Our starting design is a 63-residue minibinder with two helices, modelled against a flavodoxin-like domain-containing protein from Spirochaetia.

Target: MAKTLIIYATKYGTTETCATLLQKHLQDGAVLQNLAQQSKADLDAYDTVVLGGAVYAGRANGRLRRFCSANEQALLSKRLGLFLCMMEEGDGAVKQLEQNYSQALREKALVMDYFGGEFLFSKMGWLARKIIKMMSKGDEDVHNIREDAIKAFAEVLNR

Starting binder: MTREERHQRVREIFLRAAERAVQALHREFGLSDEELANVRIEVEDEANFLIALTQFLLDRRHQ

Backbone model:
């Protein structure tokens, strides 16, 4: 039986990709839950909970923020992992993590990290693609997922 | 215009438009509190994505 629930919000699939990679490295198995498909979780069924989302313009997905706010008390009783996907790196990425998870969740978490990000122009809607074409020298997807960070994150949870 | 000023200006443009859209939808269709909260989340998430994309592309133009 899986011991971990990975709860995530994703707009264009990058966070789902990261959650799937994390799942692959968790020794006791994990179930993935996309908040767009199922907004409520049976947290009592799991010992470990991982929360993930993406940051745009300094804000994590609204679905993730709403879930964390509504379930903070229950989440504080779990082994927690926290991640965010973003294009920003370094100290800026650390600030994004700190600004988008409550202090209580961050203090409880066994591990918290950023997994990098993508701009998947091929999956964007009509308006975004038109803006890209007008402003950009190219429209090739940008891939910047931090796979080694995902592996290290899983190693902490596997202890 | 500094990078920070440019980024803040982009944010202001999109967040103002997003709030106007949310309020217009509420006014037009009389949304319940729950419906309004859900619409706001979706509209704001889209605005935040467009802000991030526009900031990224403007930063690339400055390279």
């Amino acid at each position: 039986m899986a011991k971990t629930l990975i709860i995530y919000a994703t707009k264009y699939g990058t966070t789902e990709t990261c959650a799937t990679l994390l799942q692959k490295h968790l020794q006791d198995g994990a179930v993935l839950q996309n908040l767009a498909q199922q907004s409520k979780a049976d947290l009592d069924a799991y010992d470990t909970v991982v929360l993930g989302g993406a940051v745009y313009a300094g804000r994590a997905n609204g679905r993730l923020r709403r879930f964390c706010s509504a379930n903070e008390q229950a989440l504080l009783s779990k082994r927690l992992g926290l991640f965010l996907c973003m294009m920003e790196e370094g100290d800026g990425a650390v600030k994004q993590l700190e600004q988008n998870y409550s202090q209580a969740l961050r203090e409880k978490a066994l591990v918290m990290d950023y997994f990098g990000g993508e701009f998947l122009f091929s999956k964007m809607g009509w308006l975004a693609r038109k803006i890209i074409k007008m402003m950009s020298k190219g429209d090739e997807d940008v891939h910047n997922i931090r796979e080694d960070a995902i592996k290290a994150f899983a190693e902490v949870l596997n202890r | 215009m500094t990078r920070e000023e440019r980024h803040q200006r982009v944010r202001e443009i999109f967040l103002r438009a997003a709030e106007r859209a949310v309020q217009a939808l509420h006014r037009e269709f009389g949304l319940s509190d729950e419906e309004l909260a859900n619409v706001r989340i979706e509209v704001e998430d889209e605005a935040n994505f467009l802000i991030a994309l526009t900031q990224f592309l403007l930063d690339r133009r400055h390279q």

The binder's second helix makes most of the contact. Its early turns meet a polar region around the target's Lys11, Arg63 and Arg66. Later turns lie across the target's Tyr56 and Phe119 and a hydrophobic stretch running from Phe121 to Met135.

All the structures and effects here come from computation, with no experimental measurement. At each step we make substitutions in the best binder so far, the template, and compare the result with it.

## Step 1: Arg11Glu

We begin in the binder's first helix, where Arg11 hydrogen-bonds to the backbone of the target's Ala57. Arg11Glu is predicted to be beneficial and becomes the template. Glu11 has no stable contact, but the binder's Glu34 gains a salt bridge to the target's Arg66. A more negative binder may suit this arginine-rich surface.

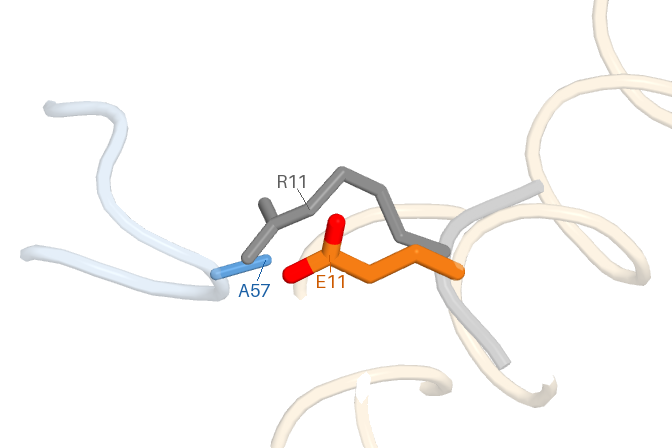
Arg11Glu near the target's Ala57, with the old side chain gray, the new one orange and target residues blue. Dashes in these pictures mark polar contacts in a single prediction; some don't hold up in repeat predictions, and the text doesn't count them.

## Step 2: Ile41Met

In the second helix, Ile41 rests against the target's Gly62 and Arg66. Ile41Met scores above the template, so we keep it. Methionine also reaches the target's Arg63, although the Glu34 salt bridge disappears. Its flexible, unbranched chain probably fits along the arginines' hydrocarbon stems.

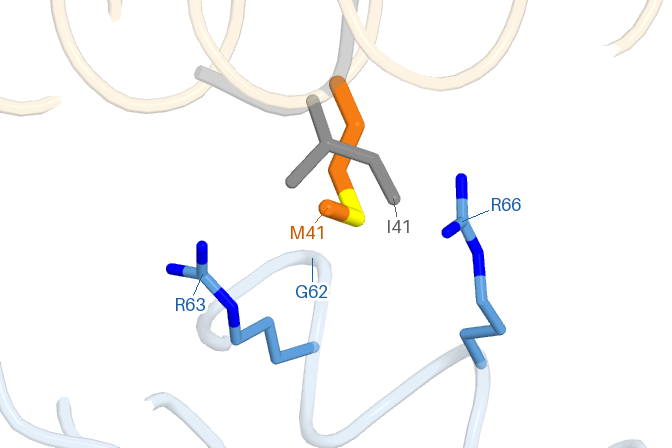
Ile41Met with the target's Gly62, Arg63 and Arg66.

## Step 3: Met41Tyr

Next, Met41Tyr puts a ring where methionine meets the target's Gly62, Arg63 and Arg66. This is expected to hurt considerably. Tyrosine misses Arg63, and the binder's Asp45 stops nestling against the target's Asn61. The rigid ring may be too bulky here.

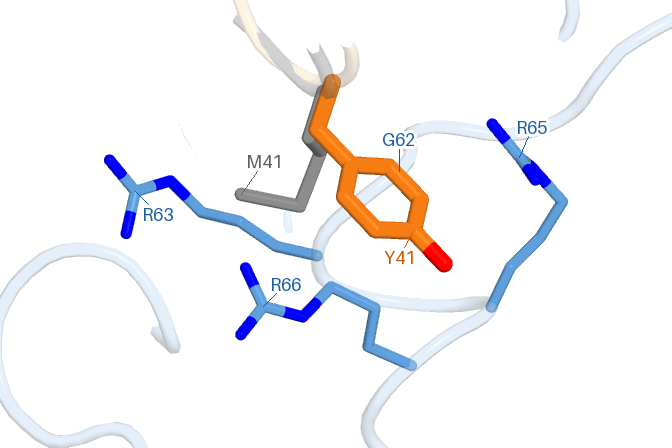
Met41Tyr beside the target's Gly62, Arg63, Arg65 and Arg66.

## Step 4: Met41Asp

Met41Asp offers an acid to the same glycine and arginines. It scores far below the template. Aspartate forms a salt bridge with the target's Arg66 but loses Arg63, and the binder's Arg60 loses its hydrogen bond to the target's Ser136. Charge pairing apparently cannot replace methionine's nonpolar reach.

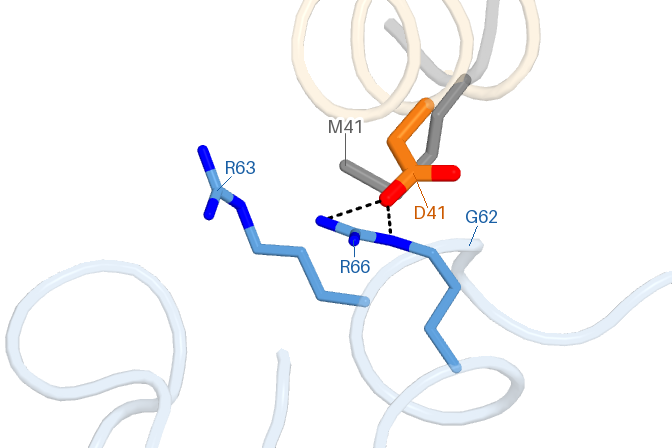
Met41Asp with the target's Gly62, Arg63 and Arg66.

## Step 5: Met41Asp and Thr54Ile

Now we combine Met41Asp, at that same site, with Thr54Ile, whose threonine touches the target's Met135. The pair is predicted to be strongly deleterious. Asp41 again pairs with Arg66, while Ile54 contacts the target's Ile131 as well as Met135. Since Met41Asp fares badly alone, it is the likely cause.

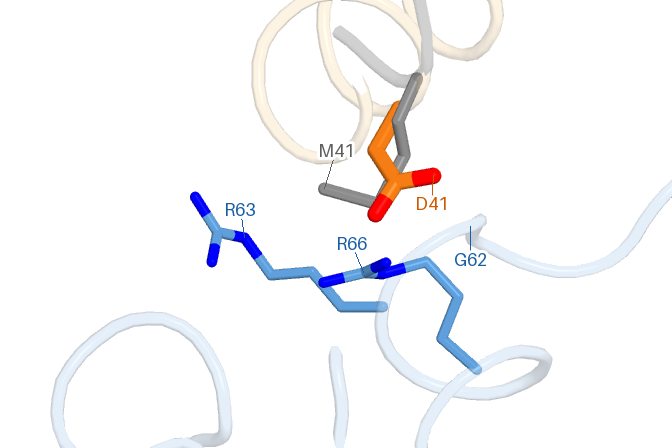
Met41Asp, one of the paired substitutions, facing the target's Gly62, Arg63 and Arg66.

## Step 6: Asn48Tyr and Ala52Val

The binder's Asn48 and Ala52 both lie against the target's Tyr56, and Asn48 also meets Ala57. With Asn48Tyr and Ala52Val, we expect a weaker binder. Tyr48 reaches the target's Arg59, which gains a salt bridge to the binder's Glu44. Val52 reaches the target's Phe119, while the binder's Leu53 loses it. Crowding is plausible, but we cannot separate the substitutions.

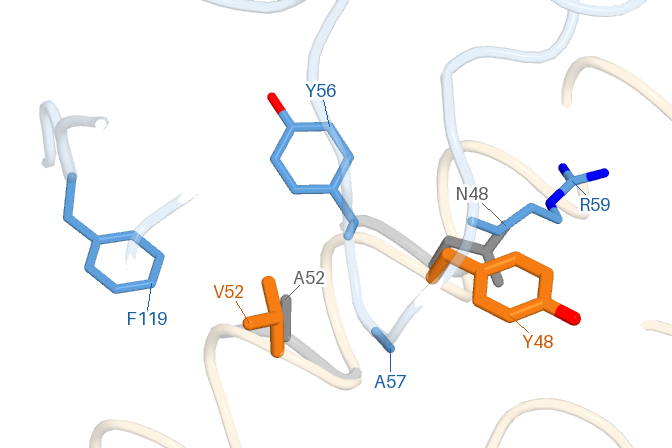
Asn48Tyr and Ala52Val among the target's Tyr56, Ala57, Arg59 and Phe119.

## Step 7: Phe49Gln

The binder's Phe49 sits among the target's Lys11, Tyr12, Tyr56, Phe119 and Met124. Phe49Gln is expected to hurt badly. Glutamine keeps Lys11 and Tyr56 and hydrogen-bonds to Tyr12, but gives up Phe119 and Met124. A polar amide seems a poor filling for this largely aromatic pocket.

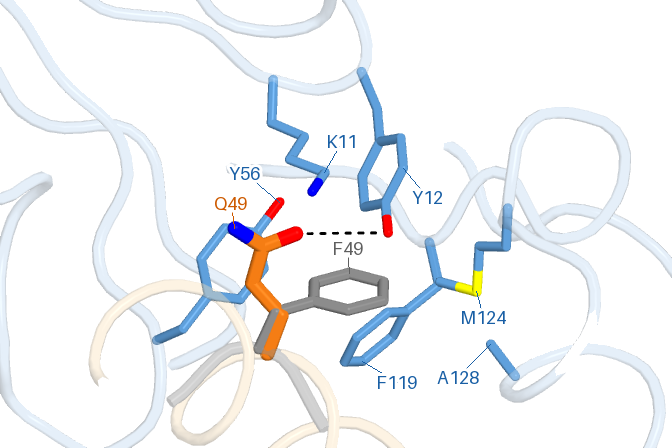
Phe49Gln amid the target's Lys11, Tyr12, Tyr56, Phe119, Met124 and Ala128.

## Step 8: Phe49Leu

Phe49Leu replaces the ring in that pocket with a smaller hydrophobic group. This scores below the template, though less severely than glutamine. Leucine retains only the target's Tyr12 and Tyr56, suggesting that size and shape matter alongside hydrophobicity.

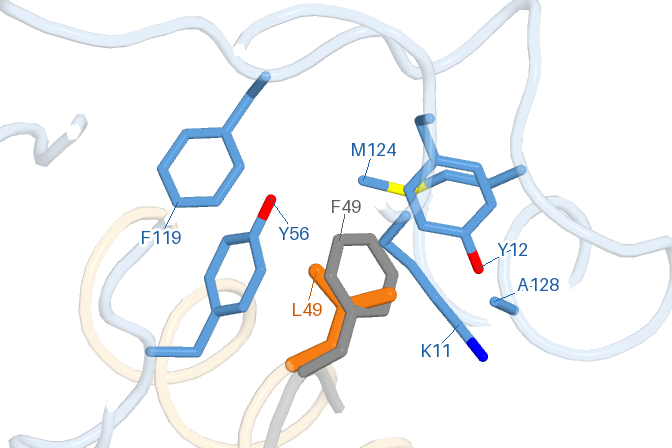
Phe49Leu amid the target's Lys11, Tyr12, Tyr56, Phe119, Met124 and Ala128.

## Step 9: Thr54Ile

We now try Thr54Ile alone, where threonine leans on the target's Met135. The predicted effect is neutral, and the template stays. Isoleucine touches just that same methionine, and the binder's Arg60 releases the target's Ser136. Extra hydrophobic bulk seems to buy little here.

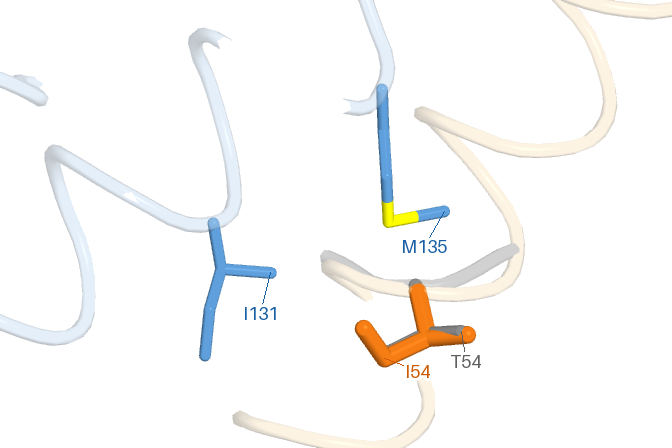
Thr54Ile near the target's Ile131 and Met135.

## Step 10: Arg60Lys

Near the binder's C-terminus, Arg60 hydrogen-bonds to the target's Ser136 and the backbone of Gly138. Arg60Lys scores about level with the template and is not retained. Lysine makes no lasting contact, so those bonds probably contribute little.

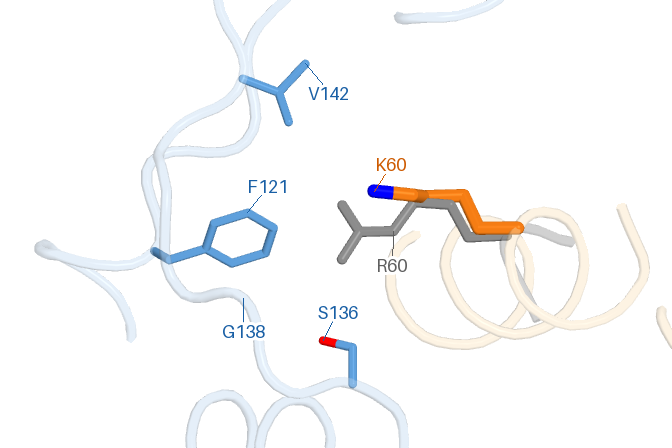
Arg60Lys with the target's Phe121, Ser136, Gly138 and Val142.

## Step 11: Leu58Asp

The binder's Leu58 lies against the target's Met135. Leu58Asp is expected to help, and we carry it forward. Aspartate only grazes Met135, and Arg60 again loses its bond to Ser136. The contacts do not explain the gain, though added negative charge may contribute.

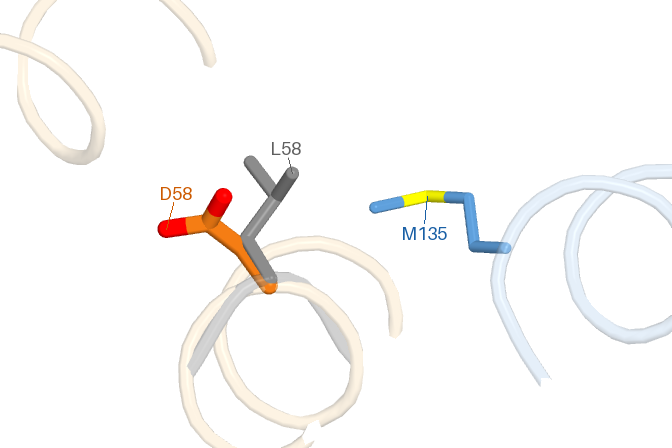
Leu58Asp beside the target's Met135.

## Step 12: Ile51Pro and Ala52Asp

Midway along the second helix, Ile51 touches the target's Ala57, and Ala52 touches Tyr56. Together, Ile51Pro and Ala52Asp are predicted to be highly deleterious. The model cannot place this binder reliably, so we have no contacts to interpret. Proline could disrupt the helix, and aspartate could bury a charge; either might be responsible.

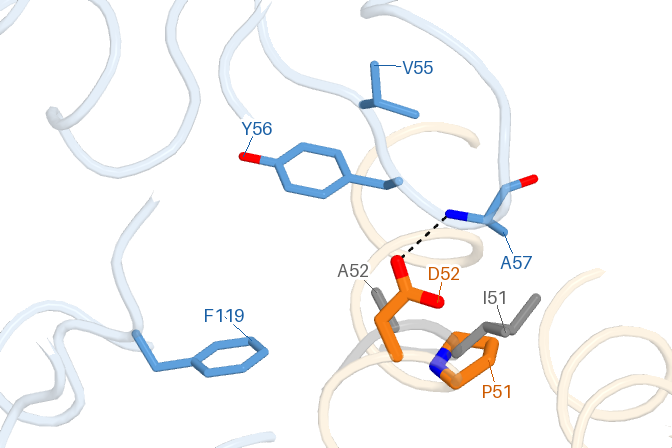
Ile51Pro and Ala52Asp with the target's Val55, Tyr56, Ala57 and Phe119.

## Step 13: Glu42Asn

The binder's Glu42 forms a salt bridge with the target's Arg63. Glu42Asn is predicted to be neutral, leaving the template unchanged. Asparagine scarcely reaches Arg63. Perhaps competition from water makes the original bridge worth little.

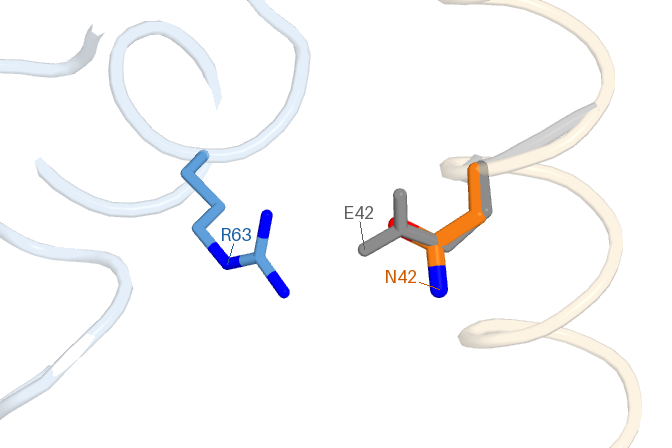
Glu42Asn opposite the target's Arg63.

## Step 14: Leu25Arg and Asn48Tyr

Leu25, in the first helix, has no regular contact with the target, while Asn48 meets the target's Tyr56 and Ala57. Leu25Arg with Asn48Tyr is expected to give a stronger binder, and both enter the template. Arg25 makes no persistent contact either. Tyr48 again extends to the target's Arg59, and the Glu44 salt bridge to that arginine reappears. Tyrosine's broader coverage may help, which would implicate valine in step 6, but neither substitution is tested alone.

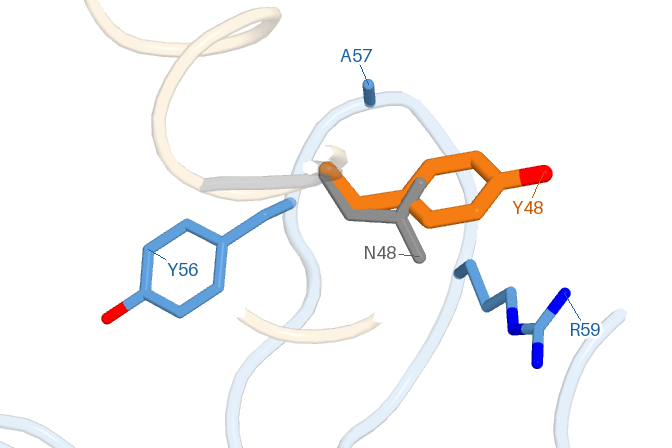
Asn48Tyr against the target's Tyr56, Ala57 and Arg59.

## Step 15: Ile51Glu

Ile51Glu introduces a charge where isoleucine covers the target's Ala57. The variant scores far below the template. Glutamate still touches Ala57, and the binder's Glu46 gains a hydrogen bond to the target's Tyr12, but the binder's Phe14 loses the target's Ile131. Holding a charge against a nonpolar residue is probably costly.

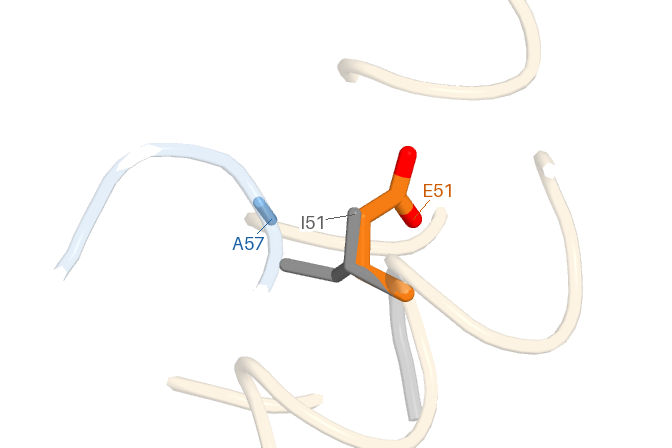
Ile51Glu next to the target's Ala57.

## Step 16: Phe49Trp and Leu50Val

Phe49 fills the aromatic pocket, and the neighboring Leu50 contacts the target's Leu127 and Ala128. Phe49Trp with Leu50Val is expected to hurt. Tryptophan trades the target's Phe119 for Ala128, while valine merely brushes Ile131. The binder's Phe14 and Leu57 lose Ile131, and Leu53 loses Ala128. The larger ring, the shorter neighbor or both may loosen the fit.

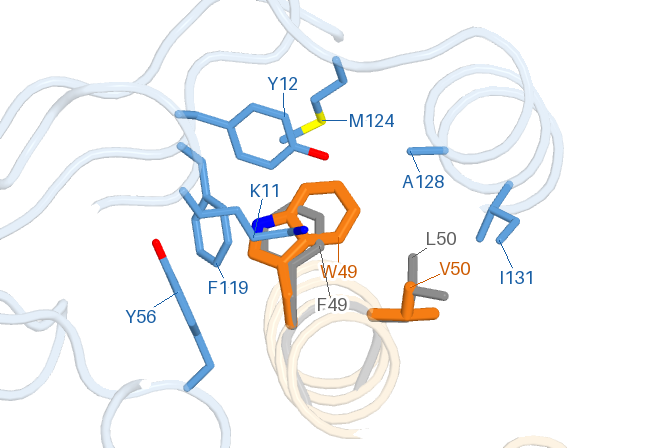
Phe49Trp and Leu50Val with the target's Lys11, Tyr12, Tyr56, Phe119, Met124, Ala128 and Ile131.

## The resulting design and its lessons

The best design comes from step 14 and carries Arg11Glu, Leu25Arg, Ile41Met, Asn48Tyr and Leu58Asp. It scores far above the start, and its interface is predicted with confidence.

Final binder: MTREERHQRVEEIFLRAAERAVQARHREFGLSDEELANVRMEVEDEAYFLIALTQFLDDRRHQ

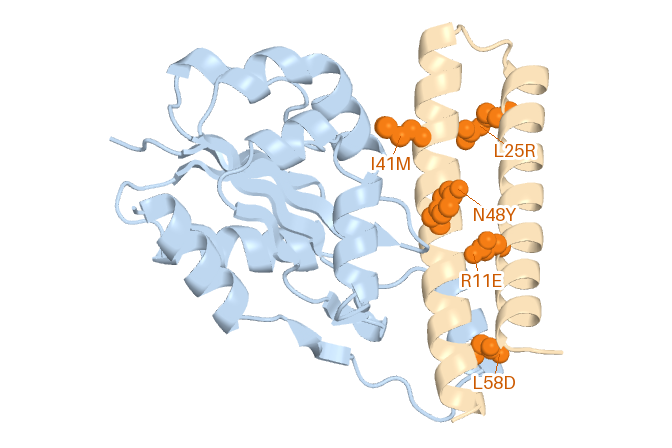
The final complex, with the target pale blue, the binder pale orange and side chains that differ from the start as orange spheres.

So what does this target want? The predictions favor a continuous hydrophobic face on the binder's second helix. Phenylalanine suits position 49, in the pocket around the target's Tyr12, Tyr56 and Phe119, and nonpolar isoleucine suits position 51, over Ala57. The binder's Leu50, Ala52, Leu53, Phe56 and Leu57 complete that face, although none is varied alone.

Toward the target's arginines, the predictions favor flexible methionine at binder position 41 and, more tentatively, tyrosine at 48. Acids are favored at positions 11 and 58, despite making little direct contact, while positions 42, 54 and 60 tolerate the alternatives tried.

They argue against tyrosine or aspartate at 41, a smaller or polar residue at 49, glutamate at 51, and proline at 51 combined with aspartate at 52. Above all, they favor preserving a close nonpolar fit over trading it for a new salt bridge or hydrogen bond.